Researcher: The target is an AraC-type helix-turn-helix protein from unclassified Dehalobacter.

Target sequence: MMSLLECFIVKINKQSSPEEIIIQMVEISKVFTHAVSVLTCKEFSIHINRALQYIKRYYAEKITLNQLARYLSLSPSYLSSQINKETHLTLAGNINKIRIEQSKDLLLNSNKPIKEIADAVGYNYQNHFNSIFKGIVGMTPLEFRKKGS

Starting minibinder: NKRKKEIKIAIKLLDKEEKILDKEIKRLEKALKNGAGKKSKEEYKKELEEFIKRENEFIEIFKKGPKEGILKKLKKVAKKMVEVFALFLILLA

The predicted pose of the binder on its target:
């Protein structure tokens, strides 16, 4: 891929018409459109994609299996089974994963106390947030903030 | 006249695009120096998708517009676009 980008630079430098430059810009955009589609490695079923999108939207609130199953028009047992099968995590595990990913931005890009970040991403207690964060990330939220500063 | 105004508008658009690309380059270079710990690869992939969409819209403007007198600026913009793509590749690797 990098050698292809070097070829584009050489071609751009040699071009004597704006039309030819525009053609090269279109071609490199097409190359990267294809590369992005190849980078989409994990295809979840439509049900699990909808479940993950729901979790991404509502992660800061309480999400129950019954609530999510009703939204998707699925039985709770079927939904639980398919979440485990496709993601290798429970519903709670998927919620925690998303909450922890969302908390990273707040940790690095704000001065908010750890307690406020825990609350903002949906945890009632800071010690629970710390435990889940450490389990997923490998360090405490405070350590993560200090490393990223 | 009309053609002269269109060329002046095209130059302004290229200057604006160059500033946008410079900001993206600086942002992505900073992300590489800091080990990209702030964002996941999925977030960078989404940013690349958005960048591609915006650049395609920008390119469409110039397919039909005036092209006289803009070669040097267009080359600069095109090379900076390639640089942004290169930085995304490194972040996604």
């Amino acid at each position: 891929m990098m050698s292809l980008l070097e070829c584009f630079i050489v071609k751009i430098n040699k071009q004597s018409s704006p039309e030819e430059i525009i053609i090269q810009m279109v071609e490199i955009s097409k190359v990267f459109t294809h590369a992005v589609s190849v980078l989409t490695c994990k295809e979840f079923s439509i049900h699990i994609n909808r479940a993950l999108q729901y979790i991404k939207r509502y992660y800061a609130e309480k999400i129950t299996l019954n609530q999510l199953a009703r939204y998707l028009s699925l039985s709770p047992s079927y939904l639980s089974s398919q979440i485990n099968k496709e993601t290798h995590l429970t519903l709670a595990g998927n919620i925690n994963k998303i909450r922890i990913e969302q908390s990273k931005d707040l940790l690095l890009n704000s001065n908010k106390p750890i307690k406020e970040i825990a609350d903002a991403v949906g945890y009632n207690y800071q010690n629970h947030f710390n435990s889940i964060f450490k389990g997923i990330v490998g360090m405490t939220p405070l350590e993560f903030r200090k490393k990223g500063s | 006249n009309k053609r002269k105004k269109e060329i002046k508008i095209a130059i302004k658009l290229l200057d604006k695009e160059e500033k946008i690309l410079d900001k993206e380059i600086k942002r992505l270079e900073k992300a590489l120096k800091n080990g990209a710990g702030k964002k996941s690869k999925e977030e960078y992939k989404k940013e690349l998708e958005e960048f591609i969409k915006r650049e395609n819209e920008f390119i469409e403007i110039f397919k039909k517009g005036p092209k006289e007198g803009i070669l040097k600026k267009l080359k600069k913009v095109a090379k900076k676009m390639v640089e942004v793509f290169a930085l995304f590749l490194i972040l996604l690797a």

Modeller: Every structure here, and every gain, loss or neutral effect, is computed rather than measured.

Researcher: The first candidate is K75M+F85M, in the binder's third helix. K75 touches target I12 and I21 and hydrogen-bonds to the backbone of N13 and Q15, while F85 lies against target I28 and F32. What happens?

Modeller: It scores far below the starting design, which remains the current lead. The binder cannot be placed reliably, so its new contacts are unknown. Methionine lacks both lysine's hydrogen-bonding amine and phenylalanine's broad ring, and either mutation could be responsible.

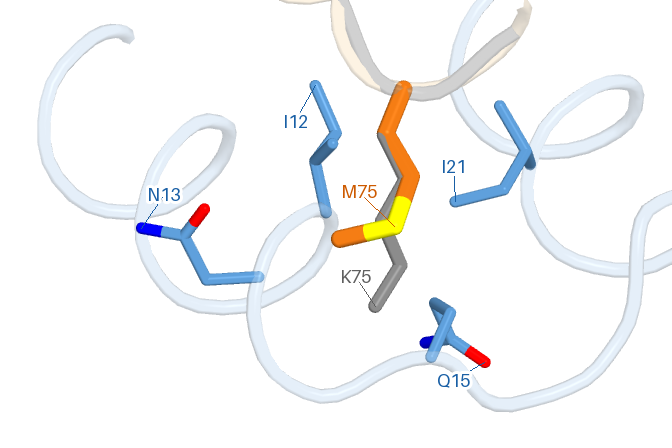
K75M is overlaid on the earlier pose beside target I12, N13, Q15 and I21, with the old side chain gray, the new one orange and target residues blue. In every panel, a dashed line is a polar contact in that particular model; the description keeps to bonds found in a majority of the models.

Researcher: What about E68D, at a binder loop residue with no lasting target contact?

Modeller: The prediction is essentially unchanged, and E68 stays. Aspartate also makes no stable contact, so shortening this acidic side chain probably matters little to the interface.

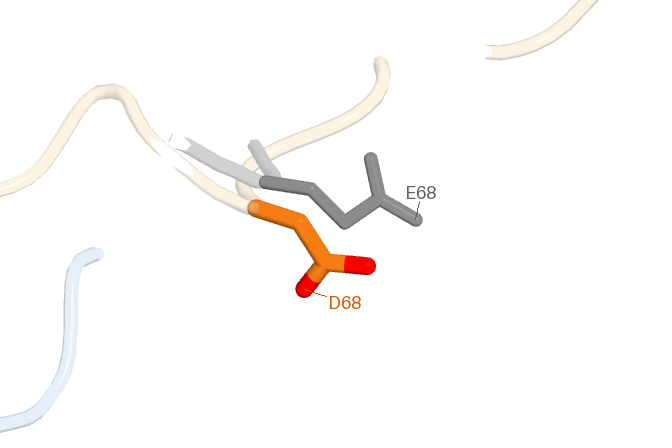
E68D is shown with no target residue close enough to draw.

Researcher: In the binder's second helix, N56 hydrogen-bonds to target S29. In its third, L74 meets target P18, I21 and I22. How does N56M+L74F fare?

Modeller: That is a large predicted loss, so neither mutation is kept. No dependable binding arrangement emerges. Methionine gives up asparagine's polar amide, and phenylalanine may crowd the space leucine fills, but these effects cannot be separated.

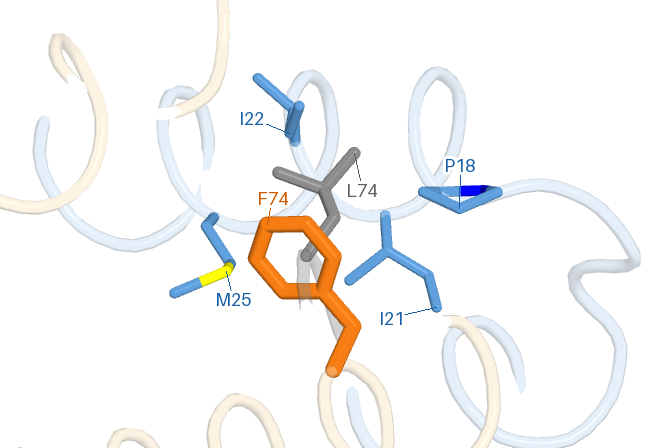
L74F appears with target P18, I21, I22 and M25.

Researcher: P66A+K67G changes the binder's loop. P66 has no regular partner, while K67 rests against target P18, E19 and I22. What is the result?

Modeller: The pair is computed to be unfavorable and is dropped. The binder's position becomes uncertain. Glycine removes a contacting side chain, and both mutations may make the loop more flexible and costlier to hold in place.

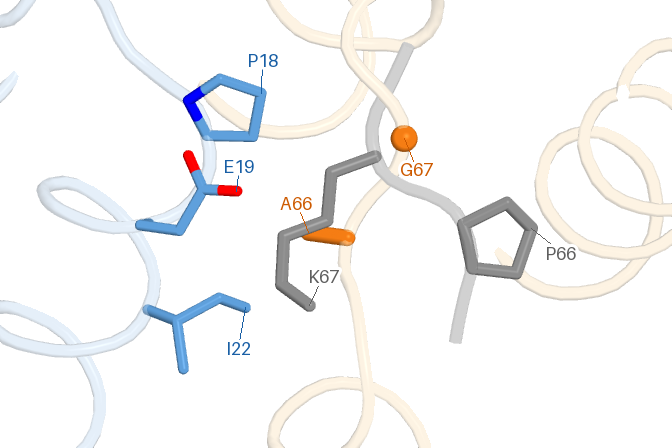
P66A+K67G is shown with target P18, E19 and I22.

Researcher: And L48F? This leucine, in the binder's second helix, touches target V36.

Modeller: It is expected to enhance affinity, and this candidate becomes the current lead. F48 reaches target F32 and T33 as well as V36, suggesting that the larger ring covers this mostly nonpolar patch more fully. Elsewhere, binder I52 shifts from target F32 to S29, binder F62 gains target I22, and binder I70 gains target P18. Binder K45 and E49 let go of target V36.

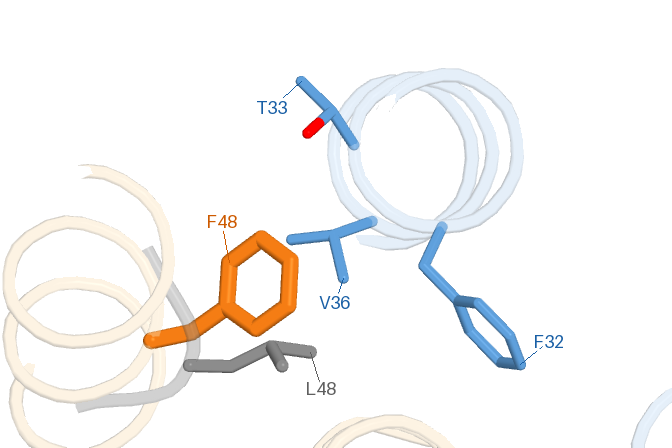
L48F is drawn beside target F32, T33 and V36.

Researcher: In the binder's third helix, L74 now contacts target P18, I21, I22 and M25, and L92 contacts target V36 and T40. What does L74R+L92M do?

Modeller: It scores far below the current lead and is discarded. R74 touches target P18 and I21 and hydrogen-bonds to the P18 backbone, but loses I22 and M25. M92 keeps only target V36. Binder K67 and I70 both lose target P18, and K67 also loses I22, which binder K63 picks up. Placing a charge among nonpolar residues plausibly costs more than the hydrogen bond returns, though L92M may contribute.

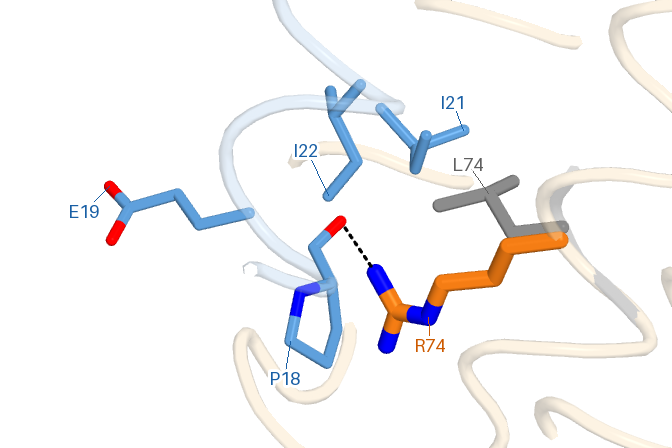
L74R appears with target P18, E19, I21 and I22, with the old binder overlaid on the new pose.

Researcher: How about L71V+A78L in the same helix? Binder L71 lies along target S16, S17 and P18, and A78 faces target I12 and M25.

Modeller: This is a predicted loss, so the current lead stands. V71 trades target S17 for I21, and L78 adds target I28. However, binder I70, L74 and M81 lose target P18, I22 and M25, respectively. The bulkier L78 may push its neighbors off the surface, although its effect is not isolated.

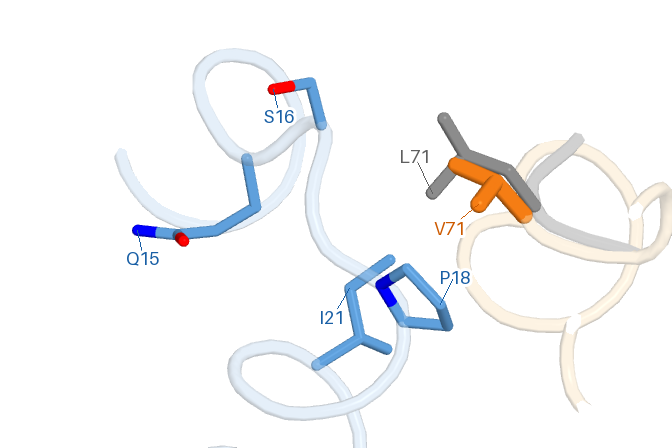
L71V is shown with target Q15, S16, P18 and I21, with the old binder superimposed on the new pose.

Researcher: Consider I70V+K79D. Binder loop residue I70 touches target P18. K79, in the third helix, leans on target I9 and I12 and hydrogen-bonds to N13.

Modeller: The combination is expected to reduce affinity and is not kept. V70 has no persistent contact, and D79 only grazes target I9, I12 and N13. Binder K75 gains packing against target N13, while binder V82 loses target F32. Both replacements are shorter, so lost reach is a likely cause.

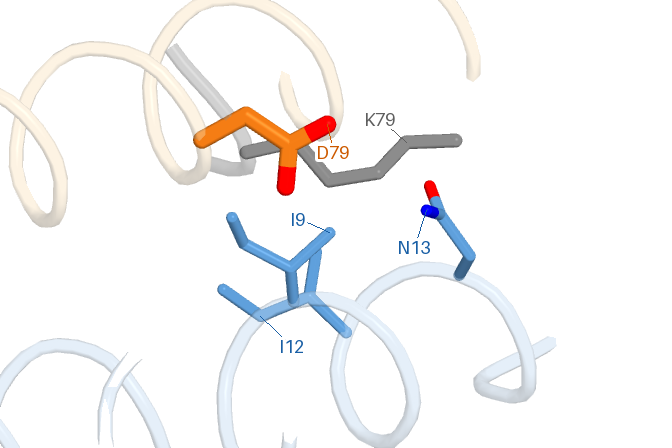
K79D is drawn with target I9, I12 and N13.

Researcher: What about K67R alone, at the binder loop lysine touching target P18, E19 and I22?

Modeller: It scores level with the current lead, so K67 stays. Arginine retains target P18 and E19 and forms a salt bridge with the latter, but loses I22. The charge pairing and lost packing may offset each other.

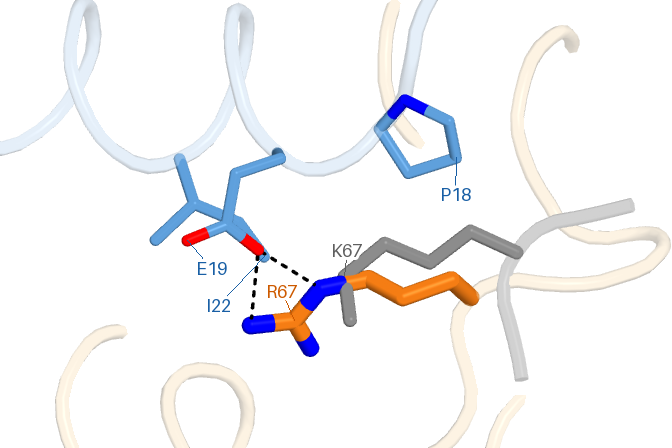
K67R appears beside target P18, E19 and I22.

Researcher: Late in the binder's third helix, L89 meets target M1, F32, A35 and V36. How does L89I compare?

Modeller: It is computed to be neutral and is not adopted. Isoleucine keeps those partners and adds target L39, while binder V82 exchanges target F32 for I9. This nonpolar patch seems to accept either branching pattern.

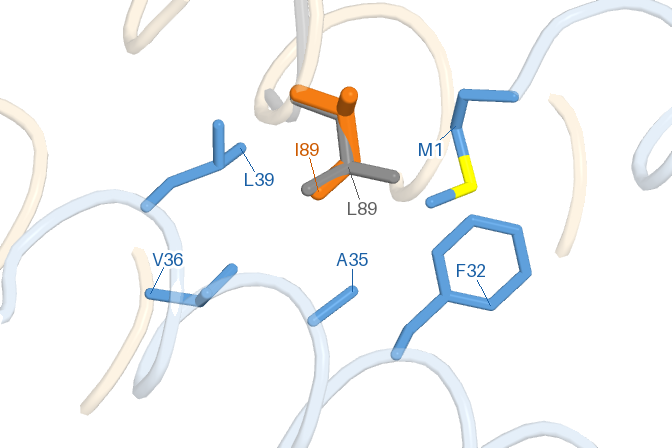
L89I is shown with target M1, F32, A35, V36 and L39, with the old binder overlaid on the new pose.

Researcher: F85Y+A86S also lies in that helix. Binder F85 contacts target I28, S29 and F32, and A86 contacts target L5. What is predicted?

Modeller: It is a predicted gain, so both mutations join L48F in the current lead. Y85 keeps target I28 and F32 but loses S29, S86 only brushes target L5 and F32, and binder L89 loses target M1. These contacts do not explain the improvement. Each mutation adds a hydroxyl group, and neither can be credited alone.

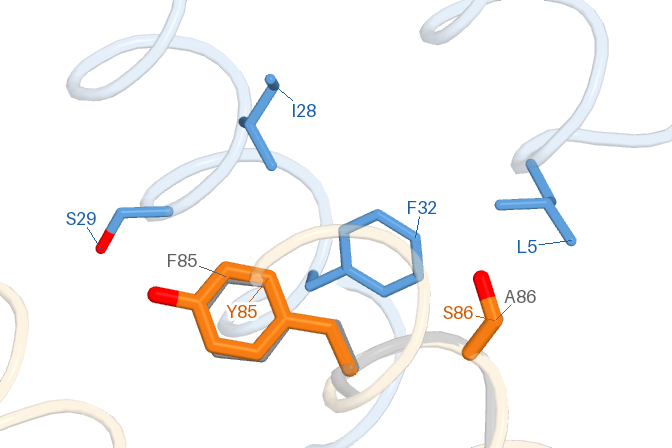
F85Y+A86S is drawn with target L5, I28, S29 and F32.

Researcher: And K45P+K79L? Binder K45, in the second helix, touches and hydrogen-bonds to target T40. K79 still contacts target I9 and I12 and hydrogen-bonds to N13.

Modeller: This candidate scores below the current lead, so both lysines stay. P45 still touches target T40, and L79 target I9 and I12, but the hydrogen bonds disappear, and binder V82 loses target F32. The missing polar interactions may account for the loss, and proline could also disturb the helix.

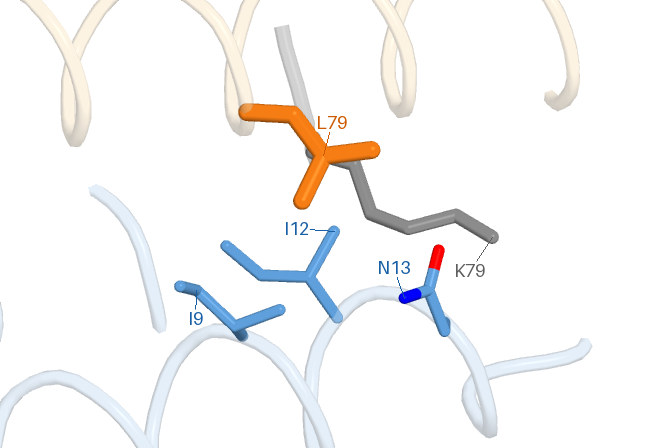
K79L appears with target I9, I12 and N13.

Researcher: What happens with L71M+K75E? Binder L71 touches target S16, S17 and P18. K75 meets target I12 and I21 and hydrogen-bonds to the N13 and Q15 backbone.

Modeller: Predicted affinity hardly moves, and the current lead is retained. M71 adds target I21, while binder I70 loses target P18. E75 keeps target I12 and I21 without the hydrogen bonds. Those bonds may therefore be dispensable, unless M71 compensates for them.

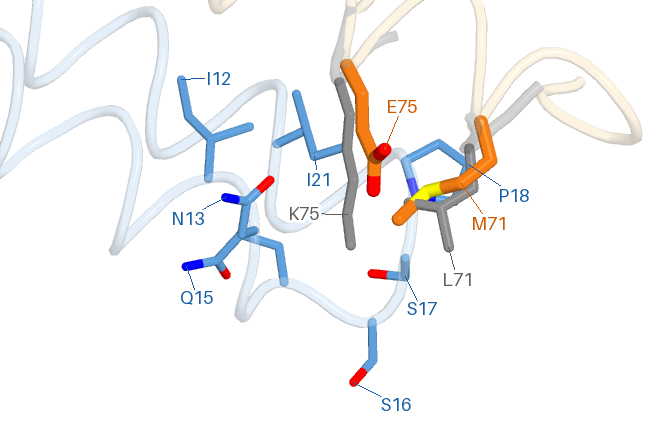
L71M+K75E is shown with target I12, N13, Q15, S16, S17, P18 and I21.

Researcher: How does E68D behave in the current lead, where binder E68 still lacks a consistent target partner?

Modeller: Again the computed effect is neutral, and E68 remains. Aspartate finds no partner either, as expected for a loop position outside the interface.

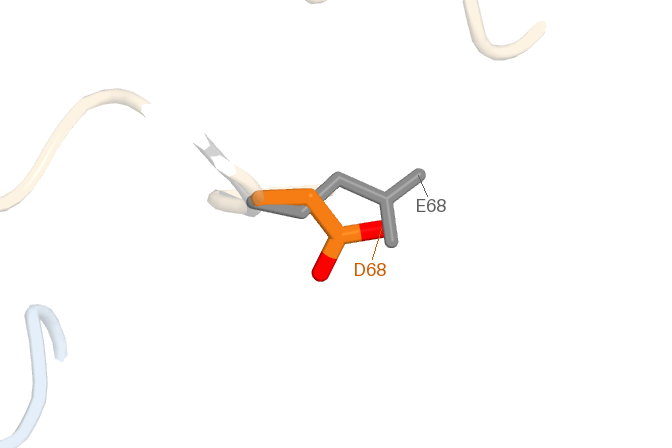
E68D is pictured without target residues, as none is near enough.

Researcher: And K72E? This lysine in the binder's third helix makes no sustained target contact.

Modeller: It scores about the same as the current lead and is not carried forward. Glutamate does not engage the target either, which probably explains why the charge reversal is tolerated.

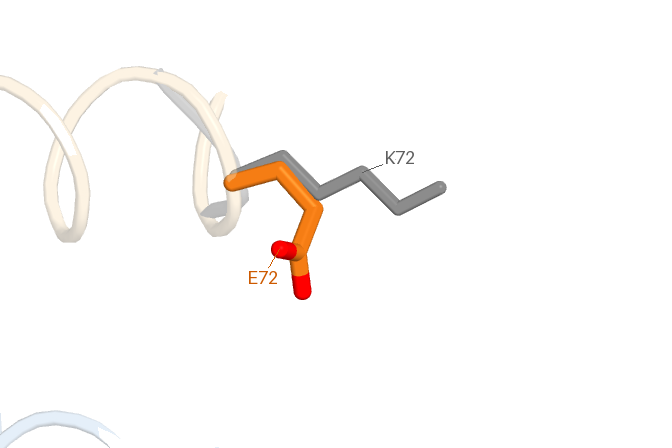
K72E is shown with the old binder overlaid on the new pose and no target residue close enough to draw.

Researcher: Which design is best overall?

Modeller: The one carrying L48F+F85Y+A86S. It scores far above the starting design, and its interface is predicted with confidence.

Final sequence: NKRKKEIKIAIKLLDKEEKILDKEIKRLEKALKNGAGKKSKEEYKKEFEEFIKRENEFIEIFKKGPKEGILKKLKKVAKKMVEVYSLFLILLA

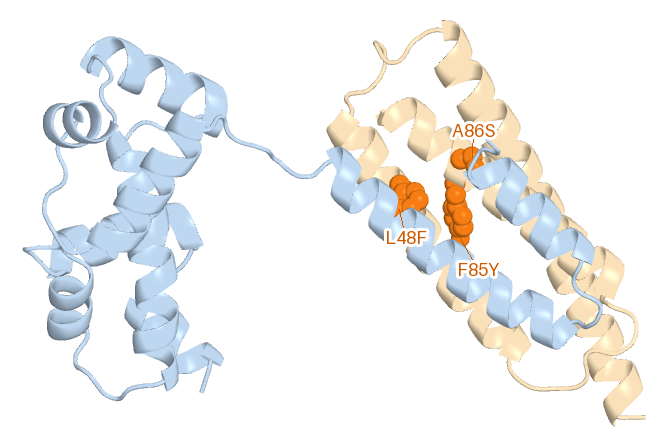
The whole final complex shows the target in pale blue and the binder in pale orange, with side chains changed by L48F+F85Y+A86S as orange spheres.

Researcher: What does this target want from a binder?

Modeller: The predictions favor nonpolar coverage of its helical surface, with aromatic residues around target F32. Binder F48 covers target F32, T33 and V36, and Y85, favored together with S86, meets target I28 and F32. Binder L71, L74, a small A78, V82, L92 and either leucine or isoleucine at 89 extend the packing. Around it, the favored design keeps a long, positive side chain at 67, along with hydrogen bonds from binder K45, N56 and K79 to target T40, S29 and N13, respectively. Binder positions 68 and 72 tolerate the mutations tried, without benefit.

The predictions argue against a charge or an aromatic ring at binder position 74, extra bulk at 78, shorter side chains at 79, glycine at 67, proline at 45, and methionine at 56 or at both 75 and 85. Each of these cautions comes from paired mutations, so the individual contributions remain uncertain.